The target was a DUF317 domain-containing protein from Streptomycetaceae, and the sequence used may represent only one domain of it. The binder was a 72-residue minibinder. The structures and the effects described here were all computed, each effect resting on how a structure prediction model scored the interface, and nothing was measured.

Target sequence: MTWASWTTRGVYSGHGGVLTEEVGPLSGDLTVHTTWADDTAQITVQYTDAADWFTMSGSPVPCSSEEESRSLHEAVVNAVRRGSAATVPAACLEPDRPAGESAAE

Starting binder: SKRTVTVKVETSSGTKTFLVEIDDGRVEPIEEDGVKIYLEDGELVIKVVDNGREVIMRAPAKSVDKVVIYVQ

In silico complex, binder last:
């Protein structure tokens, strides 16, 4: 299977930082890591130079291509810079609409 | 058995591509241009140094076909 990753070091979070599943908010000098495999992207963050990685809230997300995961990674980095307990931006990964619309069942 | 893993490293100085051959769970270590690639405990380990910054990535050697590392 194809496995891709993007890592951006030295991302200073905005106030309020990013929300993680394991420890809640992280803020400061963060390293952002996006891993793509099997049509899924997972996003983790650490304090730069620390050993532990934490799952950014909103991860994992659907991601259909390696190129899409690169774009997602850049959006995540920007969200981290804004802070305010940022979560993974996932809005553009949904289908346009449900294929099977049913009336009152 | 033999299989090849493509490792693509993108840094501020450009893109480098490595073809890593895994032969029956063995890998000849690569050390070139700030990139180190080797096998450790069933994982392909890729270390990239760019502008004094080191990034370490690990991928499961049995199932990975391609690793792309982008360092800013």
């Amino acid at each position: 299977m194809t496995w891709a990753s993007w890592t951006t070091r030295g991302v200073y979070s905005g106030h309020g930082g990013v929300l993680t599943e394991e420890v809640g908010p992280l803020s400061g000098d963060l390293t952002v890591h996006t891993t793509w495999a099997d049509d899924t992207a997972q996003i983790t963050v650490q304090y730069t130079d620390a050993a532990d990685w934490f799952t950014m809230s909103g991860s994992p997300v659907p991601c259909s291509s390696e190129e899409e995961s690169r774009s997602l990674h850049e959006a995540v980095v920007n969200a981290v810079r804004r802070g305010s307990a940022a979560t993974v931006p996932a809005a553009c990964l949904e289908p346009d609409r449900p294929a099977g619309e049913s009336a009152a069942e | 058995s033999k299989r090849t893993v493509t490792v693509k490293v993108e840094t501020s100085s450009g893109t480098k591509t490595f073809l890593v051959e895994i032969d029956d769970g063995r890998v000849e270590p690569i050390e070139e241009d700030g990139v180190k690639i080797y096998l450790e405990d069933g994982e392909l380990v890729i270390k990239v140094v760019d502008n004094g910054r080191e990034v370490i990535m690990r991928a499961p050697a049995k199932s990975v076909d391609k690793v792309v590392i982008y360092v800013q």

In its modelled pose, the starting binder lay along the first strand of the target. Its own last strand ran beside that segment, and backbone hydrogen bonds joined the binder's K66, V68 and Y70 to the target's W3, S5 and T7. The side chains of V68 and Y70 rested on the target's W6. The neighbouring binder strand contributed R53 against the target's R9, V55 against T7, and M57 against W3, S5 and H33. Between these strands, the binder's A59 and V64 covered the target's W3, while S63 and D65 bonded to M1. Two salt bridges completed the contact, from the binder's K66 to the target's E66 and from the binder's E10 to the target's R70. This design was the first incumbent, the best design so far against which each trial was compared.

## Trial 1: V55→R and D65→K

The first trial joined two mutations. V55, on the sixth strand of the binder, packed against the target's T7. D65, in the loop before the last strand, touched the target's M1 in three ways: a hydrogen bond between backbones, another from its side chain to the M1 backbone, and direct packing.

In comparison to the incumbent, the binder carrying V55→R and D65→K showed a predicted loss of affinity for the target. The model gave no reliable placement for either new side chain, so no new contacts could be read. One plausible reason is that lysine replaced the acid whose side chain had bonded to M1, but the pair did not separate the two effects. The starting design remained the incumbent.

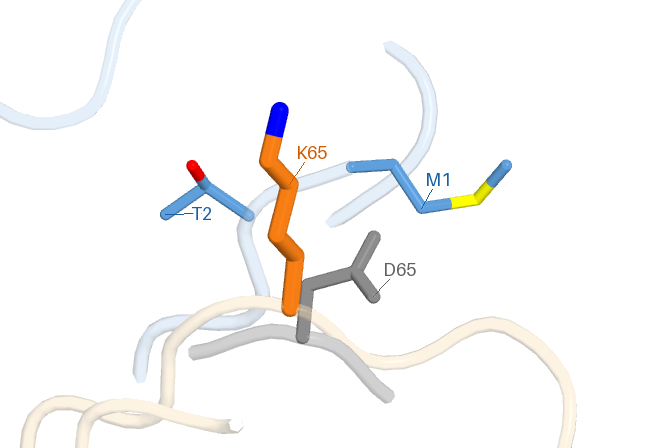
Close-up of D65→K beside the target's M1 and T2, with the old side chain in gray, the new one in orange and the target's residues in blue. Each close-up shows one of several predicted models, with close polar atoms joined by dashes; some don't hold up in repeat predictions, and the text doesn't count them.

## Trial 2: V55→R and Q72→I

V55→R returned, now with a mutation at the binder's last residue. V55 packed on the target's T7, and Q72 packed on T8.

With V55→R and Q72→I in place, predicted binding stayed level. R55 hydrogen-bonded to the target's T7 and H33 while still packing on T7. I72 moved onto W6 and formed a backbone bond with T7. Elsewhere, the binder's Y70 gained a hydrogen bond to the target's E66, but K66 lost its salt bridge with that same residue. The new contacts probably offset the lost ones. Because V55→R was tolerated here, suspicion for the first trial leaned towards D65→K, without proof. The incumbent was unchanged.

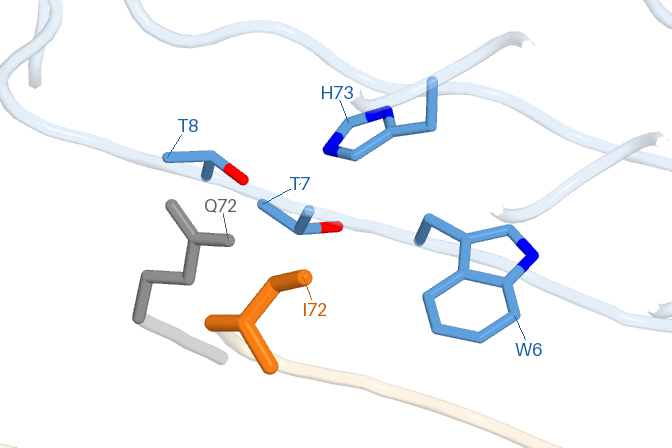
Close-up of Q72→I near the target's W6, T7, T8 and H73.

## Trial 3: E10→F and K66→H

E10, on the binder's first strand, formed a salt bridge with the target's R70. K66, at the start of the last strand, packed on T2, shared a backbone bond with W3 and formed a salt bridge with the target's E66.

Should E10→F and K66→H be made, the model expected recognition of the target to deteriorate. Neither F10 nor H66 was placed with confidence. Phenylalanine carries no charge and histidine is at most weakly charged at neutral pH, so weaker pairing with R70 and E66 is a reasonable inference. The share of each mutation remained unknown, and the starting design stayed the incumbent.

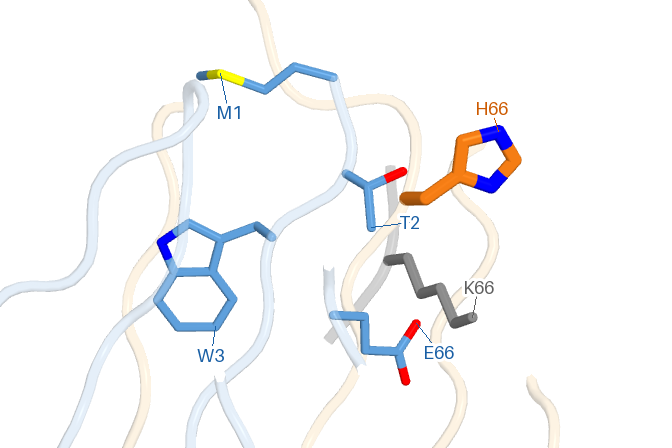
Close-up of K66→H near the target's M1, T2, W3 and E66.

## Trial 4: D65→F and K66→G

These mutations fell on neighbouring binder residues. D65 held M1 through its backbone, its side chain and packing. K66 contributed packing on T2, a backbone bond with W3 and the salt bridge with the target's E66.

In comparison to the incumbent, the binder carrying D65→F and K66→G was predicted to show a loss of affinity for the target. No dependable pose emerged for F65 or G66. Glycine has no side chain with which to pair with E66, and phenylalanine cannot replace the polar bond from D65, so the loss may reflect either change or both. The incumbent was kept.

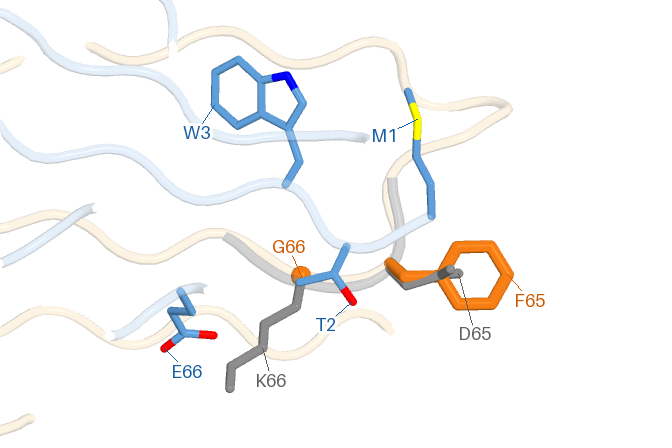
Close-up of D65→F and K66→G, with the variant laid onto the earlier design's pose, near the target's M1, T2, W3 and E66.

## Trial 5: V67→L and V68→T

Both residues belonged to the binder's last strand. V67 made only marginal contact with the target's W3. V68 packed on A4 and W6 and paired with S5 through its backbone.

With V67→L and V68→T in place, binding was predicted to hold level. L67 now packed on W3, while T68 formed backbone bonds with both W3 and S5 but no longer packed on A4 or W6. The packing of D65 on M1 and the salt bridge from K66 to the target's E66 also disappeared. The larger leucine probably recovered some of the nonpolar contact that the more polar threonine gave up. The starting design was still the incumbent.

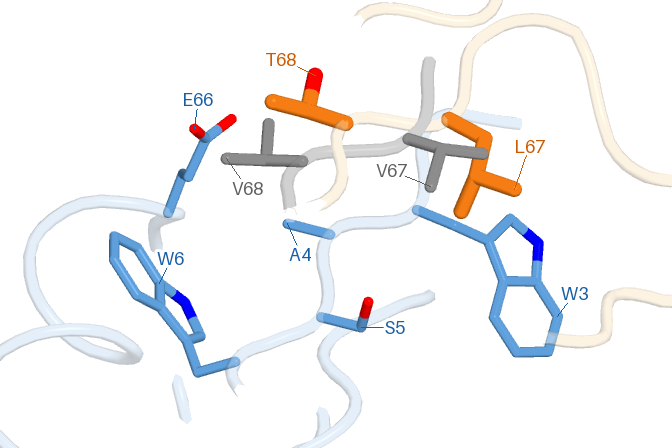
Close-up of V67→L and V68→T near the target's W3, A4, S5, W6 and E66.

## Trial 6: D65→N and Y70→M

D65 held the target's M1 as before. Y70, late in the last strand, packed on W6 and formed a backbone bond with T7.

Should D65→N and Y70→M be made, recognition of the target was predicted to continue unaltered. N65 packed on T2 and paired with the backbone of W3 instead of M1. M70 packed on T8 and formed backbone bonds with T7 and R9, and the binder's Q72 gained one with R9. Asparagine is uncharged but still polar, and methionine is nonpolar and flexible, which may be why both could be accommodated in a rearranged set of contacts. The incumbent did not change.

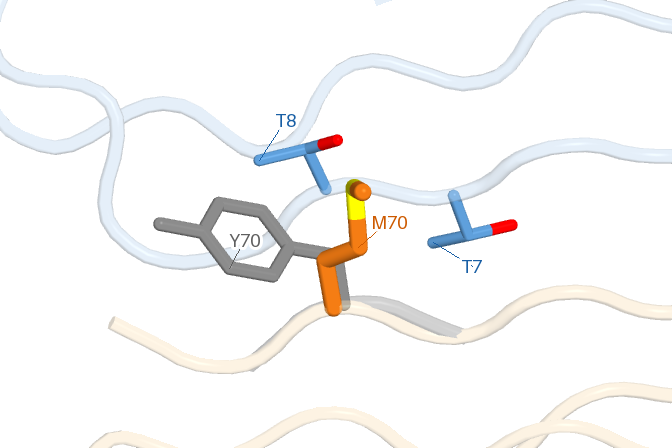
Close-up of Y70→M near the target's T7 and T8, with the old binder laid onto the new pose.

## Trial 7: R53→K and A59→P

R53, on the sixth strand of the binder, packed on the target's R9. A59, in the following loop, packed on W3.

In comparison to the incumbent, the binder carrying R53→K and A59→P showed a large predicted gain in affinity for the target. K53 packed on R9 and D49 and formed a salt bridge with D49; P59 still covered W3. K66 and V68 gained backbone bonds with M1 and W3, and Q72 gained a hydrogen bond to T8. Against this, V64 stopped packing on W3, and K66 lost its salt bridge with the target's E66. The new pairing of opposite charges at D49 probably helped, although the contribution of proline could not be separated from it. This variant became the incumbent.

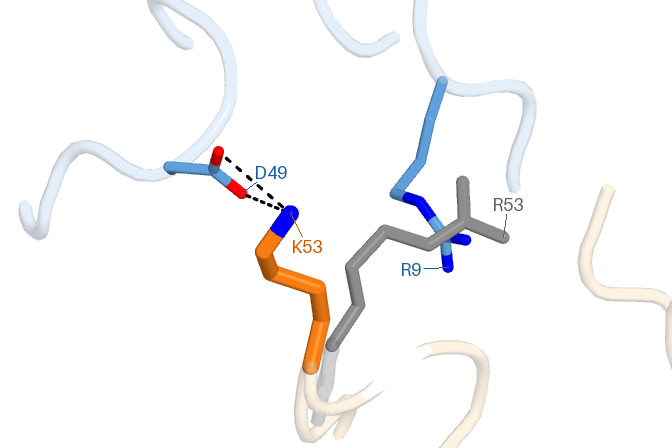
Close-up of R53→K near the target's R9 and D49, with the old binder laid onto the new pose.

## Trial 8: D65→E and I69→V

Both mutations were made on the new incumbent. There, D65 bonded to the target's M1 through its backbone and its side chain, and I69, on the last strand, only grazed S5.

With D65→E and I69→V in place, predicted binding fell. E65 kept both bonds and added packing on M1, while V69 touched S5 as lightly as before. The binder's M57 gained packing on S5, and P60 and V64 gained packing on W3. The salt bridge from K53 to D49 was lost, which may have contributed, but the contacts as a whole did not account for the decline. The incumbent was retained.

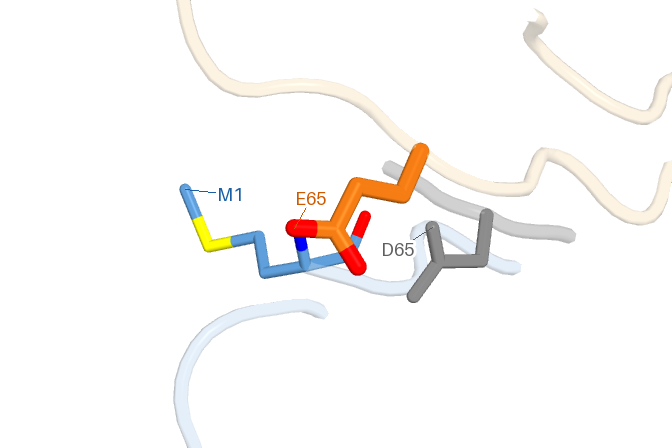
Close-up of D65→E beside the target's M1.

## Trial 9: K53→R and D65→K

K53→R restored the original arginine at a position where lysine packed on R9 and D49 and bridged to D49. D65 bonded to M1 through both backbone and side chain.

Should K53→R and D65→K be made, the model expected recognition of the target to deteriorate. R53 lay close to the target's R9, a residue of like charge, and no longer bridged to D49. K65 kept only the backbone bond with M1, and Q72 lost its hydrogen bond to T8. The loss of favourable charge pairing at D49 is a likely contributor, though D65→K clouded the comparison. The incumbent, with K53 and D65, was carried forward.

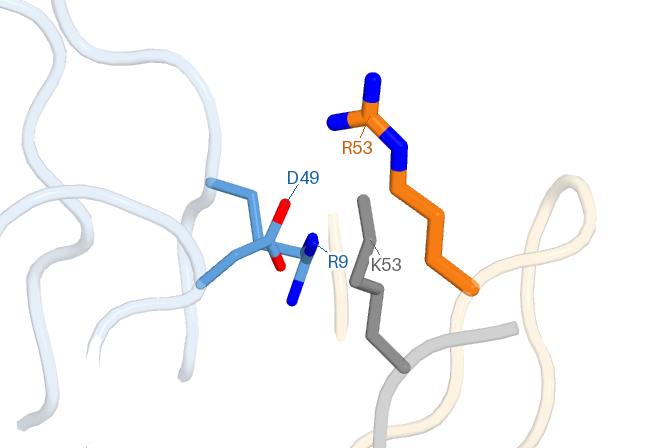
Close-up of K53→R near the target's R9 and D49.

## Trial 10: G42→N and V55→I

G42, in a binder loop, had no steady contact with the target. V55, on the sixth strand, only brushed T7 in the incumbent.

In comparison to the incumbent, the binder carrying G42→N and V55→I showed a predicted gain in affinity for the target. I55 packed on T7, whereas N42 still made no steady contact. Isoleucine is slightly larger than valine and equally nonpolar, so fuller coverage of T7 is a reasonable explanation. An indirect effect of N42 could not be excluded. The double variant became the incumbent.

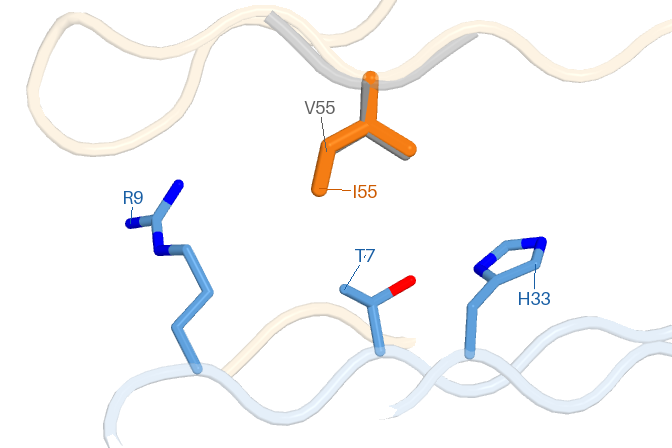
Close-up of V55→I near the target's T7, R9 and H33.

## Trial 11: V67→W and Y70→W

Two tryptophans were introduced on the binder's last strand. V67 packed on the target's W3. Y70 formed backbone bonds with S5 and T7, packed on W6 and hydrogen-bonded to the target's E66.

With V67→W and Y70→W in place, predicted binding fell sharply. The model could not place either tryptophan reliably. Both are bulkier than the residues they replaced, and crowding along the paired strands may have been the cause, although the two positions were not tested apart. The incumbent stood.

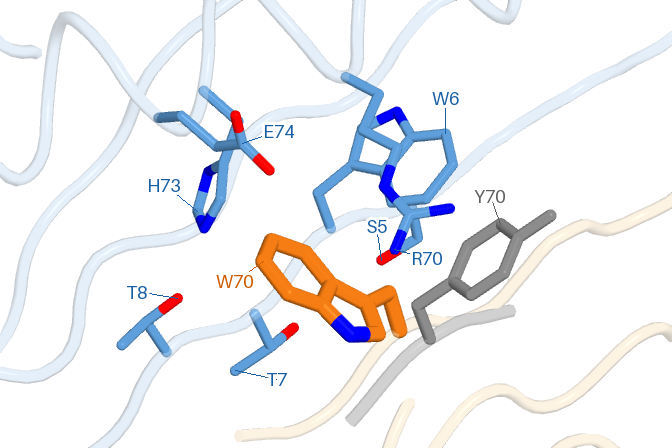
Close-up of Y70→W near the target's S5, W6, T7, T8, R70, H73 and E74.

## Trial 12: K66→E and Q72→N

K66 packed on T2 and formed backbone bonds with M1 and W3. Q72 packed on T8, hydrogen-bonded to it, and formed backbone bonds with T7 and R9.

Should K66→E and Q72→N be made, recognition of the target was predicted to deteriorate greatly. The binder shifted in its pose: the backbone of E66 now paired with T7, and that of N72 with M1. The packing of I55 on T7 and of P60 on M1 disappeared. K66→E reversed a charge in a region that includes the target's own E66, so repulsion between acids may have played a part. The incumbent kept K66 and Q72.

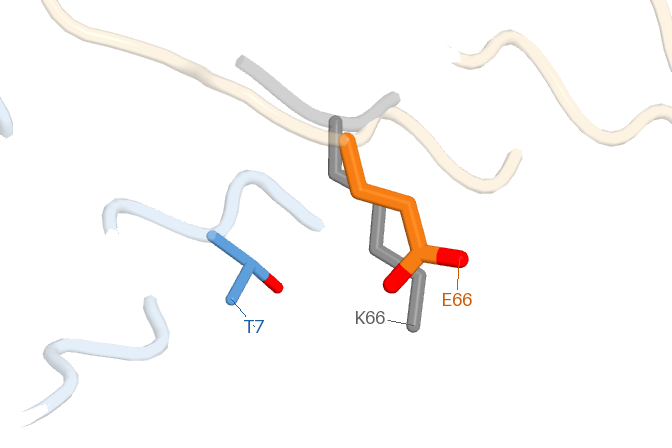
Close-up of K66→E near the target's T7, with the old binder laid onto the new pose.

## Trial 13: D65→E and Y70→D

D65→E appeared again, this time with a mutation of Y70. D65 bonded to M1 through its backbone and side chain; Y70 packed on W6, paired with S5 and T7, and hydrogen-bonded to the target's E66.

In comparison to the incumbent, the binder carrying D65→E and Y70→D showed a large predicted loss of affinity for the target. Neither new residue had a trustworthy position. Aspartate is small and charged, a poor substitute for an aromatic ring resting on W6, and it would add negative charge near E66. That inference pointed to Y70→D, but D65→E had also accompanied an earlier loss. The incumbent was unchanged.

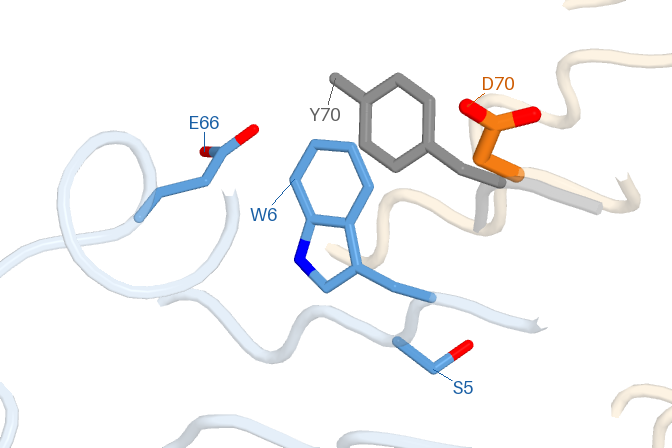
Close-up of Y70→D near the target's S5, W6 and E66, with the variant laid onto the earlier design's pose.

## Trial 14: V64→A and K66→H

V64, in the loop before the last strand, made slight contact with M1 and W3. K66 packed on T2 and formed backbone bonds with M1 and W3.

With V64→A and K66→H in place, binding was predicted to fall. A64 made the same slight contacts, and H66 repeated those of K66. Around them, I55 gained packing on R9, while K53 came close to that like-charged residue. The approach of K53 to R9 may have been unfavourable, but the contacts left most of the result unexplained. The incumbent was kept.

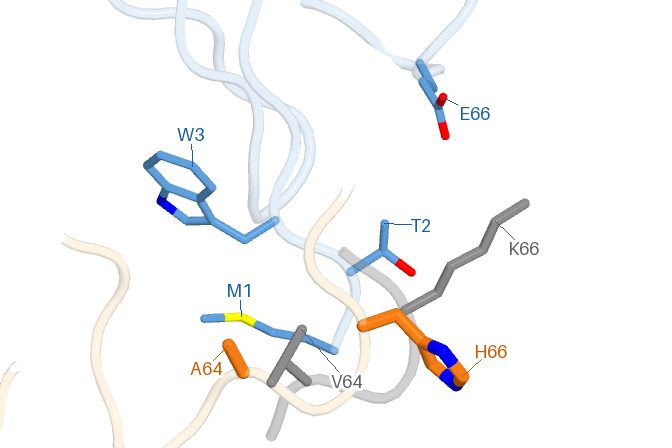
Close-up of V64→A and K66→H near the target's M1, T2, W3 and E66.

## Trial 15: I55→K and Y70→N

I55 packed on the target's T7. Y70 rested on W6, paired with the backbones of S5 and T7, and hydrogen-bonded to the target's E66.

Should I55→K and Y70→N be made, the model expected recognition of the target to deteriorate greatly. No confident position was found for K55 or N70. Both mutations replaced nonpolar surface with more polar groups, which may have weakened the packing on T7 and W6. Since R55 had been tolerated in the starting design, a positive charge at position 55 was not a sufficient explanation by itself. The incumbent remained in place.

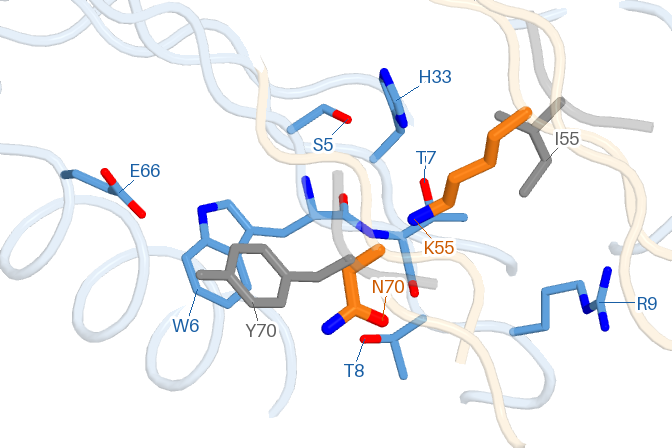
Close-up of I55→K and Y70→N near the target's S5, W6, T7, T8, R9, H33 and E66, with the variant laid onto the earlier design's pose.

## Trial 16: D65→M and V71→I

D65 still held M1 through its backbone and side chain. V71, near the end of the last strand, barely met T7.

In comparison to the incumbent, the binder carrying D65→M and V71→I showed a predicted gain in affinity for the target. The pose shifted. M65 packed on T2 and paired with the backbone of W3, while I71 made only slight contact with R9. The backbone of E54 bonded to R9, I55 moved its packing from T7 to R9, and M57 exchanged W3 for T7. P60 no longer packed on M1. Methionine's long, nonpolar side chain probably suited the new position against T2, although V71→I may also have contributed. This variant became the incumbent.

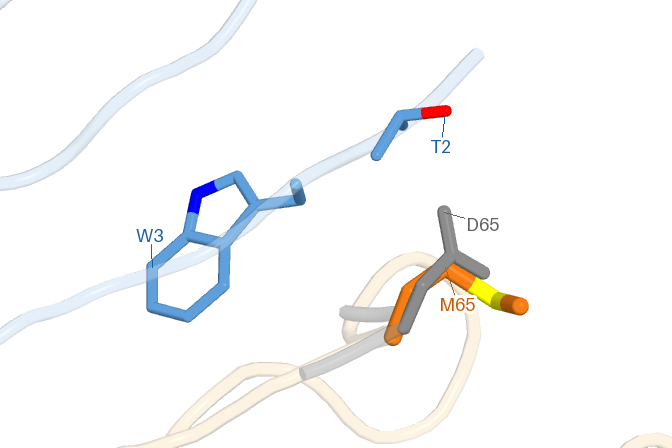
Close-up of D65→M near the target's T2 and W3, with the old binder laid onto the new pose.

## Trial 17: V68→P and I71→L

V68, in the middle of the last strand, packed on W6 and formed backbone bonds with S5 and T7. I71 lay lightly against R9.

With V68→P and I71→L in place, predicted binding fell steeply. Neither P68 nor L71 was placed with confidence. Proline lacks the backbone N–H group that other residues offer for hydrogen bonding, so it was probably ill suited to this paired strand. I71→L was not tested alone. The incumbent retained V68 and I71.

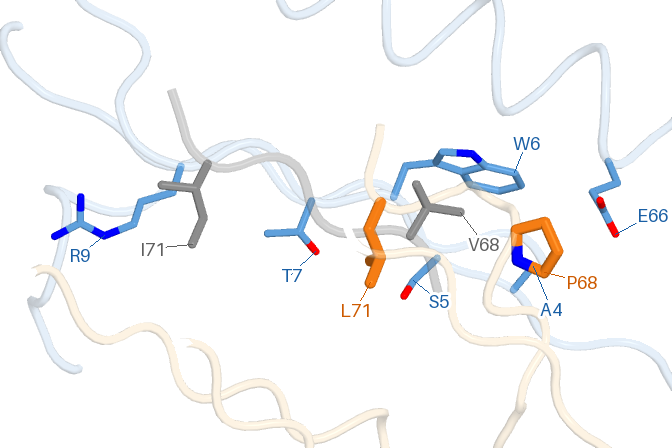
Close-up of V68→P and I71→L near the target's A4, S5, W6, T7, R9 and E66, with the variant laid onto the earlier design's pose.

## Trial 18: P59→M and Q72→Y

P59 packed on the target's W3. Q72 packed on T8, formed a backbone bond with R9 and hydrogen-bonded to R81.

Should P59→M and Q72→Y be made, recognition of the target was predicted to deteriorate greatly. M59 still packed on W3, but the pose shifted, and the backbone of Y72 paired with T7. M65 lost its packing on T2, M57 its packing on T7, and E54 its bond to R9. The loss of Q72's contacts with T8 and R81 may have mattered, but the two mutations could not be separated. The incumbent was not replaced.

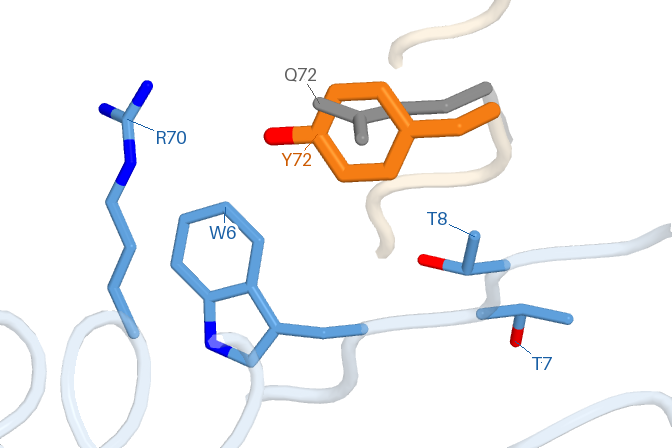
Close-up of Q72→Y near the target's W6, T7, T8 and R70, with the old binder laid onto the new pose.

## The final design

The best design overall was therefore the variant from Trial 16, which combined R53→K, G42→N, V55→I, A59→P, D65→M and V71→I. Its predicted affinity was far above that of the starting binder, and its modelled interface was confident.

Final binder: SKRTVTVKVETSSGTKTFLVEIDDGRVEPIEEDGVKIYLEDNELVIKVVDNGKEIIMRPPAKSVMKVVIYIQ

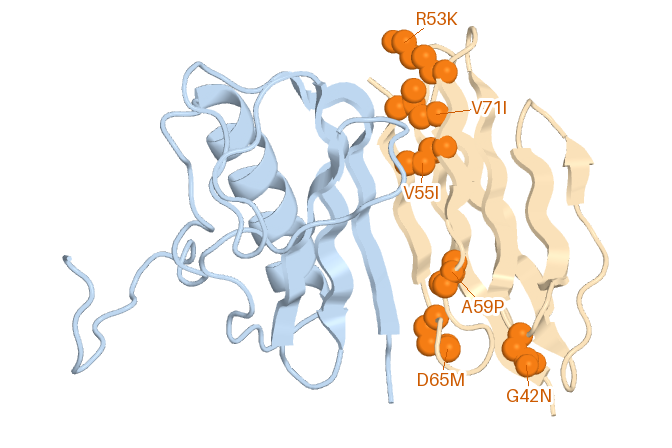
The whole final complex, with the target in pale blue, the binder in pale orange and the side chains that differ from the start shown as orange spheres.

## What this target wants from a binder

The predictions favored a binder whose last strand pairs with the target's first. In the final model, the backbones of M65, K66, V68 and Y70 bonded along the target from W3 to R9. Proline at 68 should be avoided, whereas threonine there was tolerated alongside V67→L.

Lysine was the best-supported choice at 66, where it bridged to the target's E66 in the final model. Histidine, glycine and glutamate all accompanied losses, though always with a second mutation. At 70, tyrosine was retained and methionine was tolerated; tryptophan, aspartate and asparagine each appeared in steeply weakened pairs.

At 65, methionine against T2 was favored and asparagine was neutral. Lysine, glutamate and phenylalanine accompanied losses. At 55, a nonpolar isoleucine was favored, arginine was neutral, and lysine appeared in a much weaker pair. Lysine also seemed preferable to arginine at 53, near the target's R9 and D49, although its bridge to D49 was absent from the final model.

The target's W3 called for nonpolar cover, supplied at the end by the binder's P59, P60 and V64. Contact alone was not enough, since M59 also touched W3 in a losing pair. M57, which was never varied, packed on T7 and H33. Glutamine at 72 reached T8 and R81; isoleucine was tolerated there, while asparagine and tyrosine accompanied large losses. N42 and I71 made little or no contact, so their value remained unproven. Most mutations were tested in pairs, and these preferences are best treated as predictions to be tested one residue at a time.